# Nanobody substitutions against an NAD-dependent epimerase/dehydratase domain-containing protein

Target, from Acetobacteraceae: MPDDRYRIRASVMRLPQVHDRAKQGLITPLIETFRQNGTCAYVGDGSNLWPAAHVLDVARLYRLAIEKGATGAAWHAVAEEGVAMRDIVETLGRRLDLPVRPITPDEAAAFFGRLAMFAGFDMRASSALTRQALGWEAVGPGLITDLEQLEVGD

Starting nanobody, numbered sequentially along the chain: QVQLVESGGGSVQAGGSLRLSCAASGRTDSILLMAWFRQAPGKERENVAVIEIINGKPYYAESVKGRFTISRDNAKNTVYLQMNSLKPEDTAVYYCAAVVLDYDEFGIHGINMYWGQGTQVTVSS

Folding the sequences together gives this model.
């Protein structure tokens, strides 16, 4: 019978944006929304925070978890505890050559559709316990760095 | 949705060699790690080797370091475990596993672990 120590359970509430230059979690469908609208937008002042982790740092976290027999525990694979949405959106505006504007919370449903439930949401998360328990260190590039080099063949 | 099929198990005399294969199918572009585990009778399943798929870096349990080699053939979506200098203590069912970054249609992701059905390795004195 499989050992529950090696079962991974998805974490639901504070998901980081697992990223490289091609895919970036929820940001990938946001890019499509921005292209369709011809404009990038953030809600309010864009100070809401999204956590992030490079895909190689996530892989290393789960390798360490395998080595310790601990893949069944809930791990927060968070390298950056919060990246401001305004910084994300302004970077995308430059990379996609699209205008950037703030929108009000009342405008978010019309602009973002189903993504409105995330776009203005503060999703900040911590990996302090993961770092302490596994000796895990995030060493990959940050989210903004990957977005500056976004592969546009999408 | 990743399926894993192991092969290459069997019986061998101590000091001999075997090569295990694990063929992955399905969403193989989302695999972060592949690994070999083993479980001897009456013992807990233990990790033997891991390979980080993106960068090809291998990692080994101390008990097999220098004797076992994990590798990947990217063209075949297959991971191998070359087992040399086998000892009776290596007798176990060997399982392939994959750690997969699954995305839904909204870009929300989860981490899932998938297992093969196992292949028996028996090392006699």
């Amino acid at each position: 019978m499989p050992d529950d120590r090696y079962r991974i359970r998805a974490s639901v509430m504070r998901l980081p944006q697992v990223h490289d230059r091609a895919k970036q979690g929820l940001i990938t469908p946001l890019i499509e929304t921005f292209r369709q609208n011809g404009t990038c937008a953030y809600v309010g002042d864009g100070s809401n925070l999204w956590p992030a982790a490079h895909v190689l740092d996530v892989a290393r976290l789960y390798r360490l978890a395998i080595e310790k027999g601990a893949t069944g525990a809930a791990w927060h694979a968070v390298a950056e505890e919060g990246v401001a949405m305004r910084d994300i959106v302004e970077t995308l505006g430059r990379r996609l050559d699209l205008p950037v504007r703030p929108i009000t919370p009342d405008e978010a449903a019309a602009f973002f559709g189903r993504l409105a439930m995330f776009a203005g949401f503060d999703m900040r998360a911590s990996s302090a316990l993961t770092r302490q328990a596994l000796g895990w260190e995030a060493v990959g590039p940050g989210l903004i760095t990957d977005l500056e080099q976004l592969e546009v063949g999408d | 949705q990743v399926q894993l099929v192991e092969s290459g198990g069997g019986s061998v005399q101590a000091g001999g060699s075997l090569r295990l294969s694990c063929a992955a199918s399905g969403r193989t572009d989302s695999i972060l790690l592949m690994a070999w585990f083993r479980q001897a009778p009456g013992k807990e399943r233990e990790n033997v080797a891991v390979i980080e798929i993106i960068n090809g870096k291998p990692y080994y349990a101390e008990s097999v370091k220098g004797r076992f080699t994990i590798s990947r053939d990217n063209a075949k979506n297959t991971v191998y475990l070359q087992m040399n200098s086998l000892k009776p203590e290596d007798t176990a069912v060997y399982y392939c596993a994959a750690v997969v970054l699954d995305y839904d249609e909204f870009g929300i992701h989860g981490i899932n672990m998938y297992w093969g059905q196992g292949t028996q390795v028996t090392v006699s004195s």

All structures and binding outcomes here are model predictions, not measurements.

## Round 1: V100T, F106L

In the binder's CDR3, Val100 has no stable contact and Phe106 rests against target Arg114. The pair is predicted to be helpful and becomes the template, the best design so far. Thr100 stays free and Leu106 still meets target Arg114, so the contacts do not explain the gain.

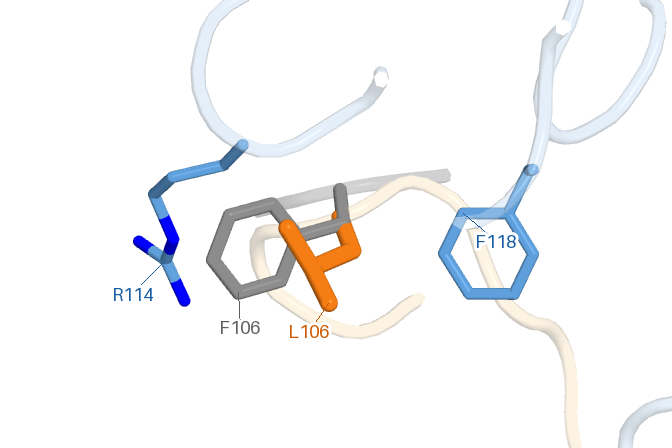
F106L beside target Arg114 and Phe118, with the old side chain gray, the new one orange and target residues blue. Each close-up shows one of several predicted models, with close polar atoms joined by dashes; only those that persist from model to model count as bonds in the text.

## Round 2: L33P, I111R

CDR1 Leu33 lies against target Ala59, Tyr62 and Arg63, and CDR3 Ile111 shares that tyrosine. The variant is far less likely to bind, by the model, and is dropped. The pose shifts, Pro33 keeps only target Tyr62, and Arg111 lands beside target Arg7. Lost packing and repulsion between positive charges may both contribute.

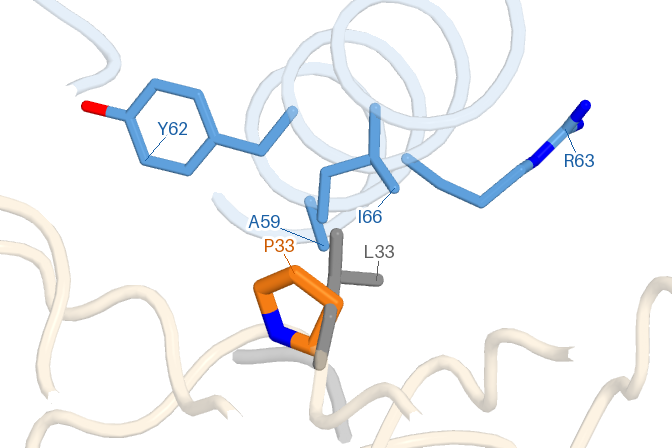
L33P with target Ala59, Tyr62, Arg63 and Ile66.

## Round 3: L101W, I111V

These CDR3 substitutions replace Leu101, which touches target Val18, and Ile111, on target Tyr62. The result is inferior by the score, so the template stands. Both partners are retained, and Val111 also meets target Ile8. The contacts offer no clear cause, though tryptophan may be too bulky or valine too short.

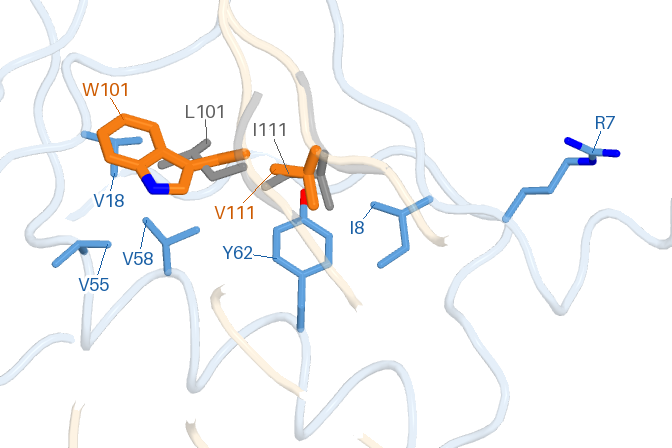
I111V and L101W near target Ile8, Val18 and Tyr62.

## Round 4: A35F, E52D, Y59R, D104S

In CDR2, Glu52 forms a salt bridge with target Arg63 and Tyr59 leans on it. CDR1 Ala35 grazes target Ile66, while CDR3 Asp104 has no regular partner. The set is predicted to be very harmful and is discarded. No reliable pose emerges. Shortening the acid and adding a positive charge could disrupt the hold on target Arg63, but the substitutions cannot be judged separately.

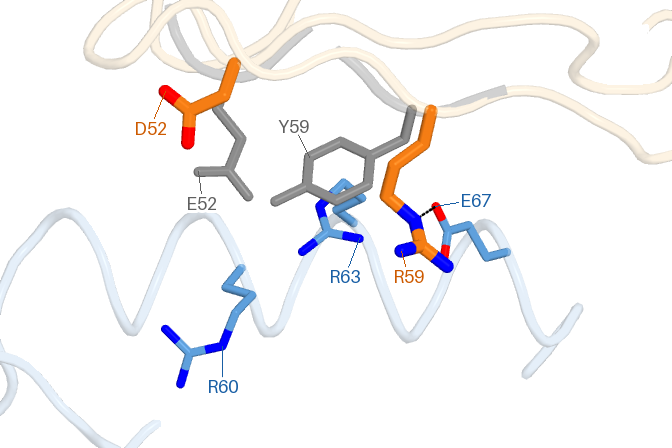
Y59R and E52D with target Arg60, Arg63 and Glu67.

## Round 5: V50E, V99F

CDR2 Val50 contacts target Arg63 and Ile66, and CDR3 Val99 contacts target Tyr62. By the model, this variant is less likely to bind, and the template stays. In a different pose, Glu50 makes a salt bridge with target Arg63, and Phe99 touches that arginine and target Tyr62. The ion pair may not repay the loss of nonpolar packing on target Ile66.

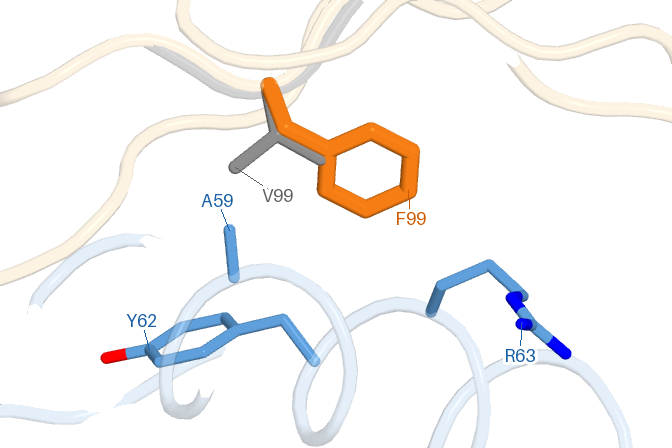
V99F near target Ala59, Tyr62 and Arg63, with the old binder laid onto the new pose.

## Round 6: N55I, H109Q

CDR2 Asn55 only brushes target Leu56. CDR3 His109 touches target Leu15, Pro16 and Val18, and hydrogen-bonds to the proline's backbone. The variant is superior by the score and becomes the template.

Ile55 now gives target Leu56 a hydrophobic partner. Gln109 hydrogen-bonds to the backbone of target Val18 and lies against that residue and target Gly25. Elsewhere, binder Tyr103 reaches target Lys23, and binder Arg45 and Trp115 engage target Tyr6. Either substitution could account for the gain.

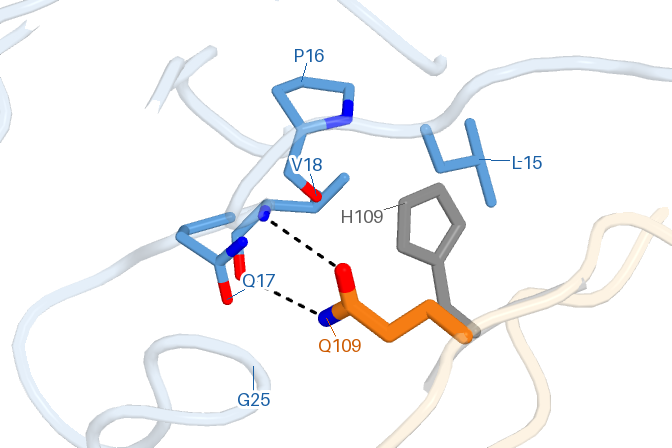
H109Q with target Leu15, Pro16, Val18 and Gly25.

## Round 7: L32E, Q109Y

CDR1 Leu32 sits on target Ala59, while binder Gln109 holds the backbone of target Val18. The model finds the variant much less likely to bind, and it is set aside. Its placement is uncertain. Glutamate is a poor partner for alanine's methyl group, and tyrosine may not fit where the slender amide does.

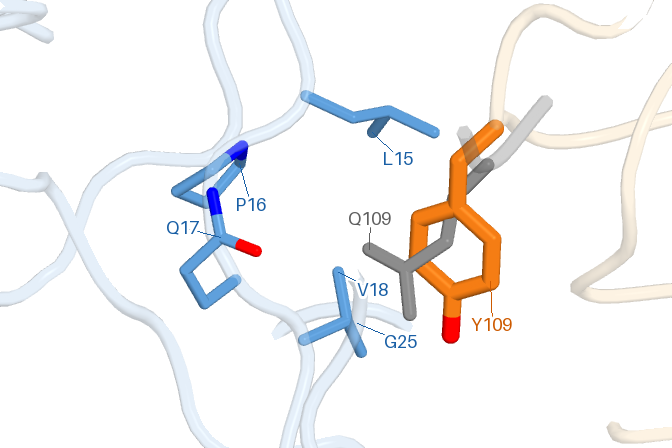
Q109Y near target Leu15, Val18 and Gly25, with the variant laid onto the earlier design's pose.

## Round 8: I111M, M113Y

In CDR3, Ile111 contacts target Ile8, Leu15 and Tyr62, and Met113 contacts target Ile8, Ile66 and Thr71. The pair is predicted to be harmless but no improvement, leaving the template unchanged. Met111 meets target Leu15, Val58 and Tyr62, and Tyr113 meets target Tyr62, Ile66 and Thr71. Contacts with target Tyr6 disappear. One set of largely nonpolar contacts apparently stands in for another.

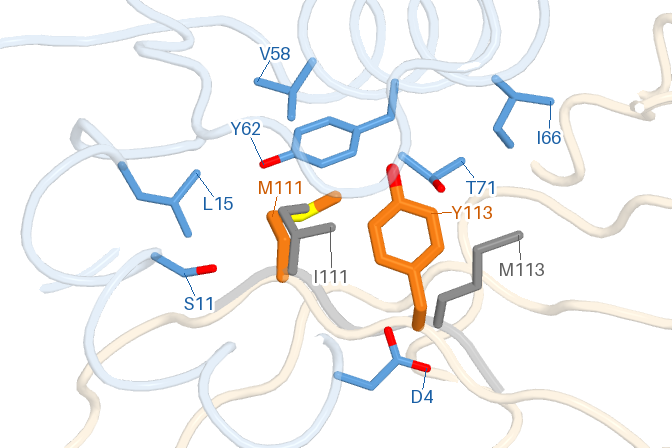
M113Y and I111M among target Leu15, Val58, Tyr62, Ile66 and Thr71.

## Round 9: G107M, Q109M

CDR3 Gly107 skims target Gly25 and Leu26, and binder Gln109 hydrogen-bonds to target Val18. The score rates this variant inferior, and it is not kept. Met107 reaches target Pro29 and Met109 touches target Gln17 and Val18, but the hydrogen bond is gone, as is binder Tyr103's contact with target Lys23. The added packing probably cannot replace the polar anchor or glycine's flexibility.

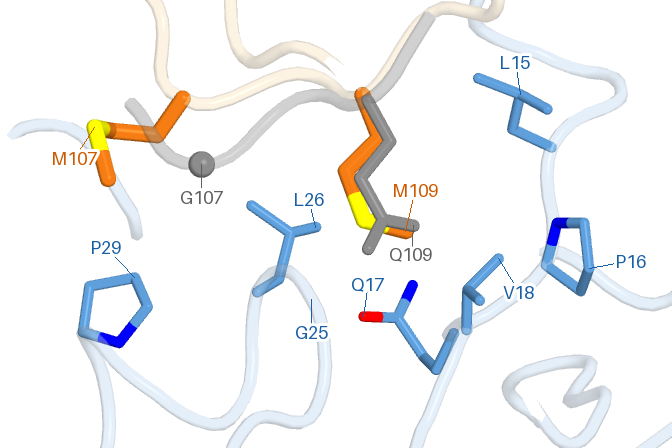
Q109M and G107M with target Gln17, Val18, Gly25, Leu26 and Pro29.

## Round 10: L101Y, G107P

Binder Leu101 rests on target Val18, and Gly107 makes only glancing contact with target Gly25 and Leu26. These substitutions are predicted to be harmful, so the template remains. Tyr101 keeps its partner, Pro107 has no lasting one, and binder Ile108 loses target Phe118. Proline may constrain the loop, although the bulkier tyrosine could also be responsible.

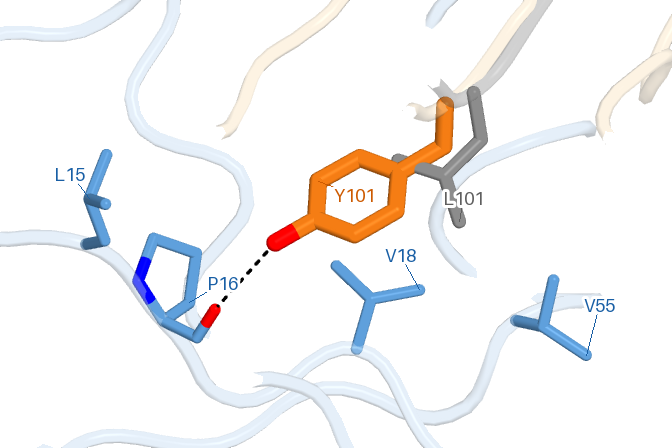
L101Y near target Leu15, Pro16, Val18 and Val55.

## Round 11: Y103E, I108V, G110Y, M113R

All four lie in CDR3. Tyr103 touches target Lys23 and Gly25, Ile108 touches target Phe118, Gly110 grazes target Leu15, and Met113 meets target Ile8, Ile66 and Thr71. The variant is more likely to bind, by the model, and takes over as the template.

Glu103 forms a salt bridge with target Lys23, and binder Gly107 gains a backbone-to-backbone hydrogen bond with target Leu26. Val108 keeps target Phe118. Tyr110 only brushes target Ala10 and Leu15, Arg113 scarcely reaches target Thr71, and contacts with target Tyr6 are lost. The new polar bonds are a plausible source of the gain, but no substitution is isolated.

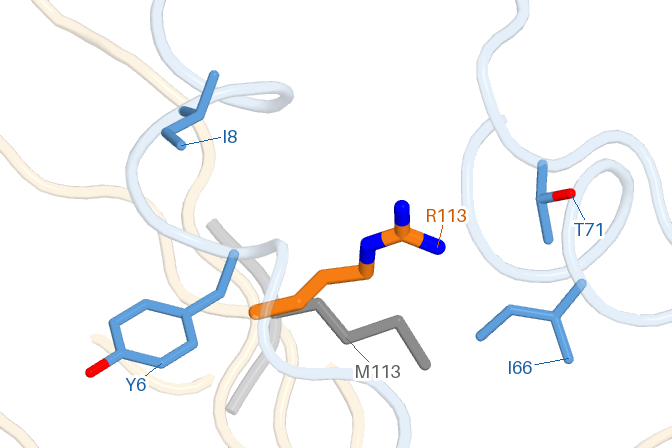
M113R with target Tyr6, Ile8, Ile66 and Thr71.

## Round 12: L101K, E103G, L106N, G107F

Along CDR3, Leu101 contacts target Val18, Glu103 pairs with target Lys23, Leu106 lies on target Arg114 and Leu115, and Gly107 bonds to target Leu26. The variant is far inferior by the score and is dropped.

Lys101 keeps its partner, but Gly103 has none and Asn106 makes only faint contact. Phe107 spreads across target Leu26, Pro29, Arg114 and Leu115 as the pose shifts. The binder loses its salt bridge to target Lys23, its hydrogen bond to target Val18 and its packing on target Phe118, which together likely outweigh the new ring's contacts.

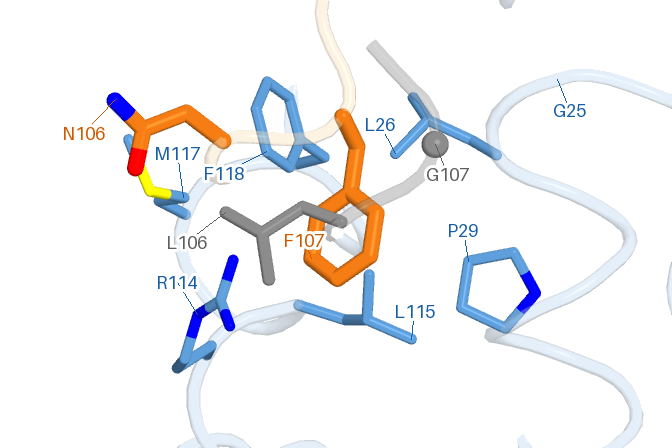
G107F and L106N among target Leu26, Pro29, Arg114, Leu115 and Phe118.

## Round 13: Y59K, N112W

CDR2 Tyr59 both lies against and hydrogen-bonds to target Arg63, while CDR3 Asn112 has no consistent contact. The pair is predicted to be strongly harmful, and the template stands. The model cannot settle on a pose. As in round 4, a positive residue replaces the arginine's aromatic partner, suggesting repulsion, though tryptophan's bulk may also matter.

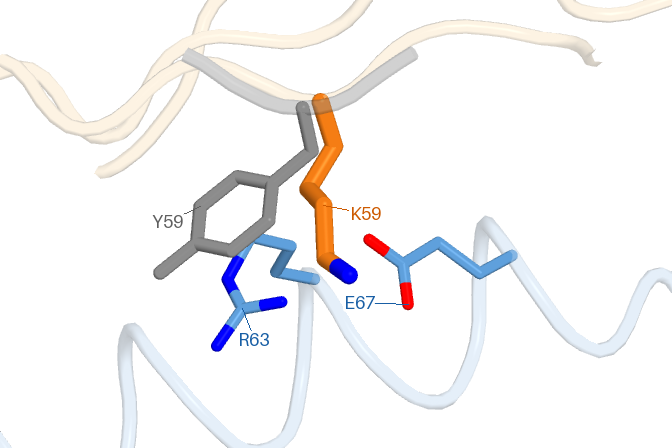
Y59K with target Arg63 and Glu67.

## Round 14: L33F, E103W, L106N, Y114F

Binder Leu33 sits among target Ala59, Tyr62 and Arg63, Glu103 pairs with target Lys23, and Leu106 meets target Arg114 and Leu115. The binder's own Tyr114, in CDR3, has no stable partner. This variant is far less likely to bind, by the model, and is rejected. With no dependable pose, crowding at position 33, the missing acid and reduced packing at 106 are all possible causes.

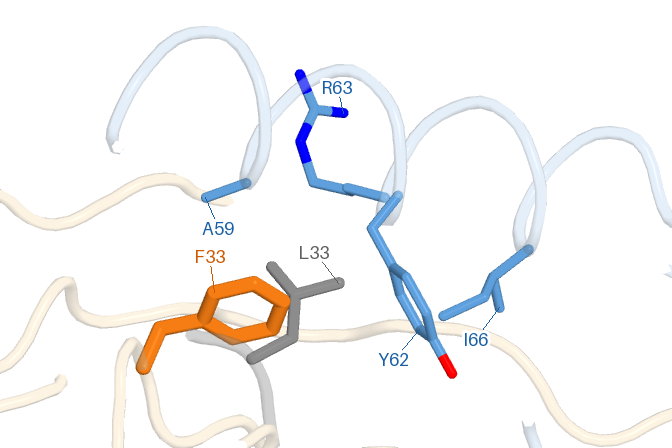
L33F with target Ala59, Tyr62, Arg63 and Ile66.

## Round 15: N112H, R113M

In CDR3, Asn112 has no regular contact and Arg113 just reaches target Thr71. The score is essentially unchanged, and the template is retained. His112 grazes target Ala10, while Met113 again lies against target Ile66 and Thr71. Restoring this packing brings no evident benefit, suggesting that position 113 is tolerant.

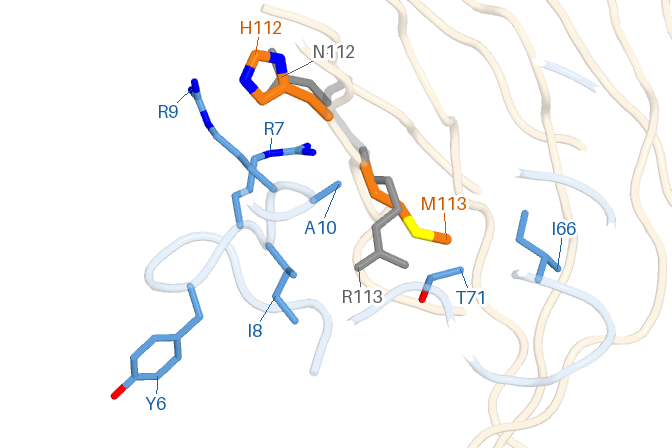
R113M and N112H near target Ala10, Ile66 and Thr71.

## The final design

The best design comes from round 11 and carries N55I, V100T, Y103E, F106L, I108V, H109Q, G110Y and M113R. It is far superior to the start by the score, and its predicted interface is confident.

Final sequence: QVQLVESGGGSVQAGGSLRLSCAASGRTDSILLMAWFRQAPGKERENVAVIEIIIGKPYYAESVKGRFTISRDNAKNTVYLQMNSLKPEDTAVYYCAAVTLDEDELGVQYINRYWGQGTQVTVSS

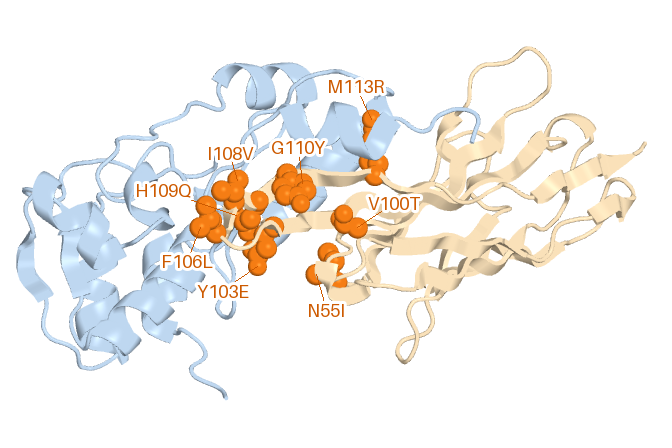
The final complex, with the target pale blue, the binder pale orange and side chains that differ from the start as orange spheres.

## What the predictions favor

On the target's helical surface from Val55 to Ile66, the predictions favor aliphatic side chains: binder Leu32, Leu33, Val50, Ile54, Ile55, Val99 and Ile111. Framework Phe37 and Asn47 cover target Ile66, while target Arg63 is held by binder Glu52 and Tyr59.

In CDR3, they favor moderate hydrophobic residues at 101, 106 and 108, facing target Val18, Leu115 and Phe118, and glutamates at 103 and 105 for target Lys23 and Arg114. Binder Gly107 and Gln109 supply hydrogen bonds to the target's backbone, while position 113 accepts varied chemistry.

The predictions disfavor positive charge at binder positions 59 and 111, aromatic rings at 33, 99 and 101, and replacing Gly107 or Gln109. Because every round combines substitutions, these single-position preferences remain inferences.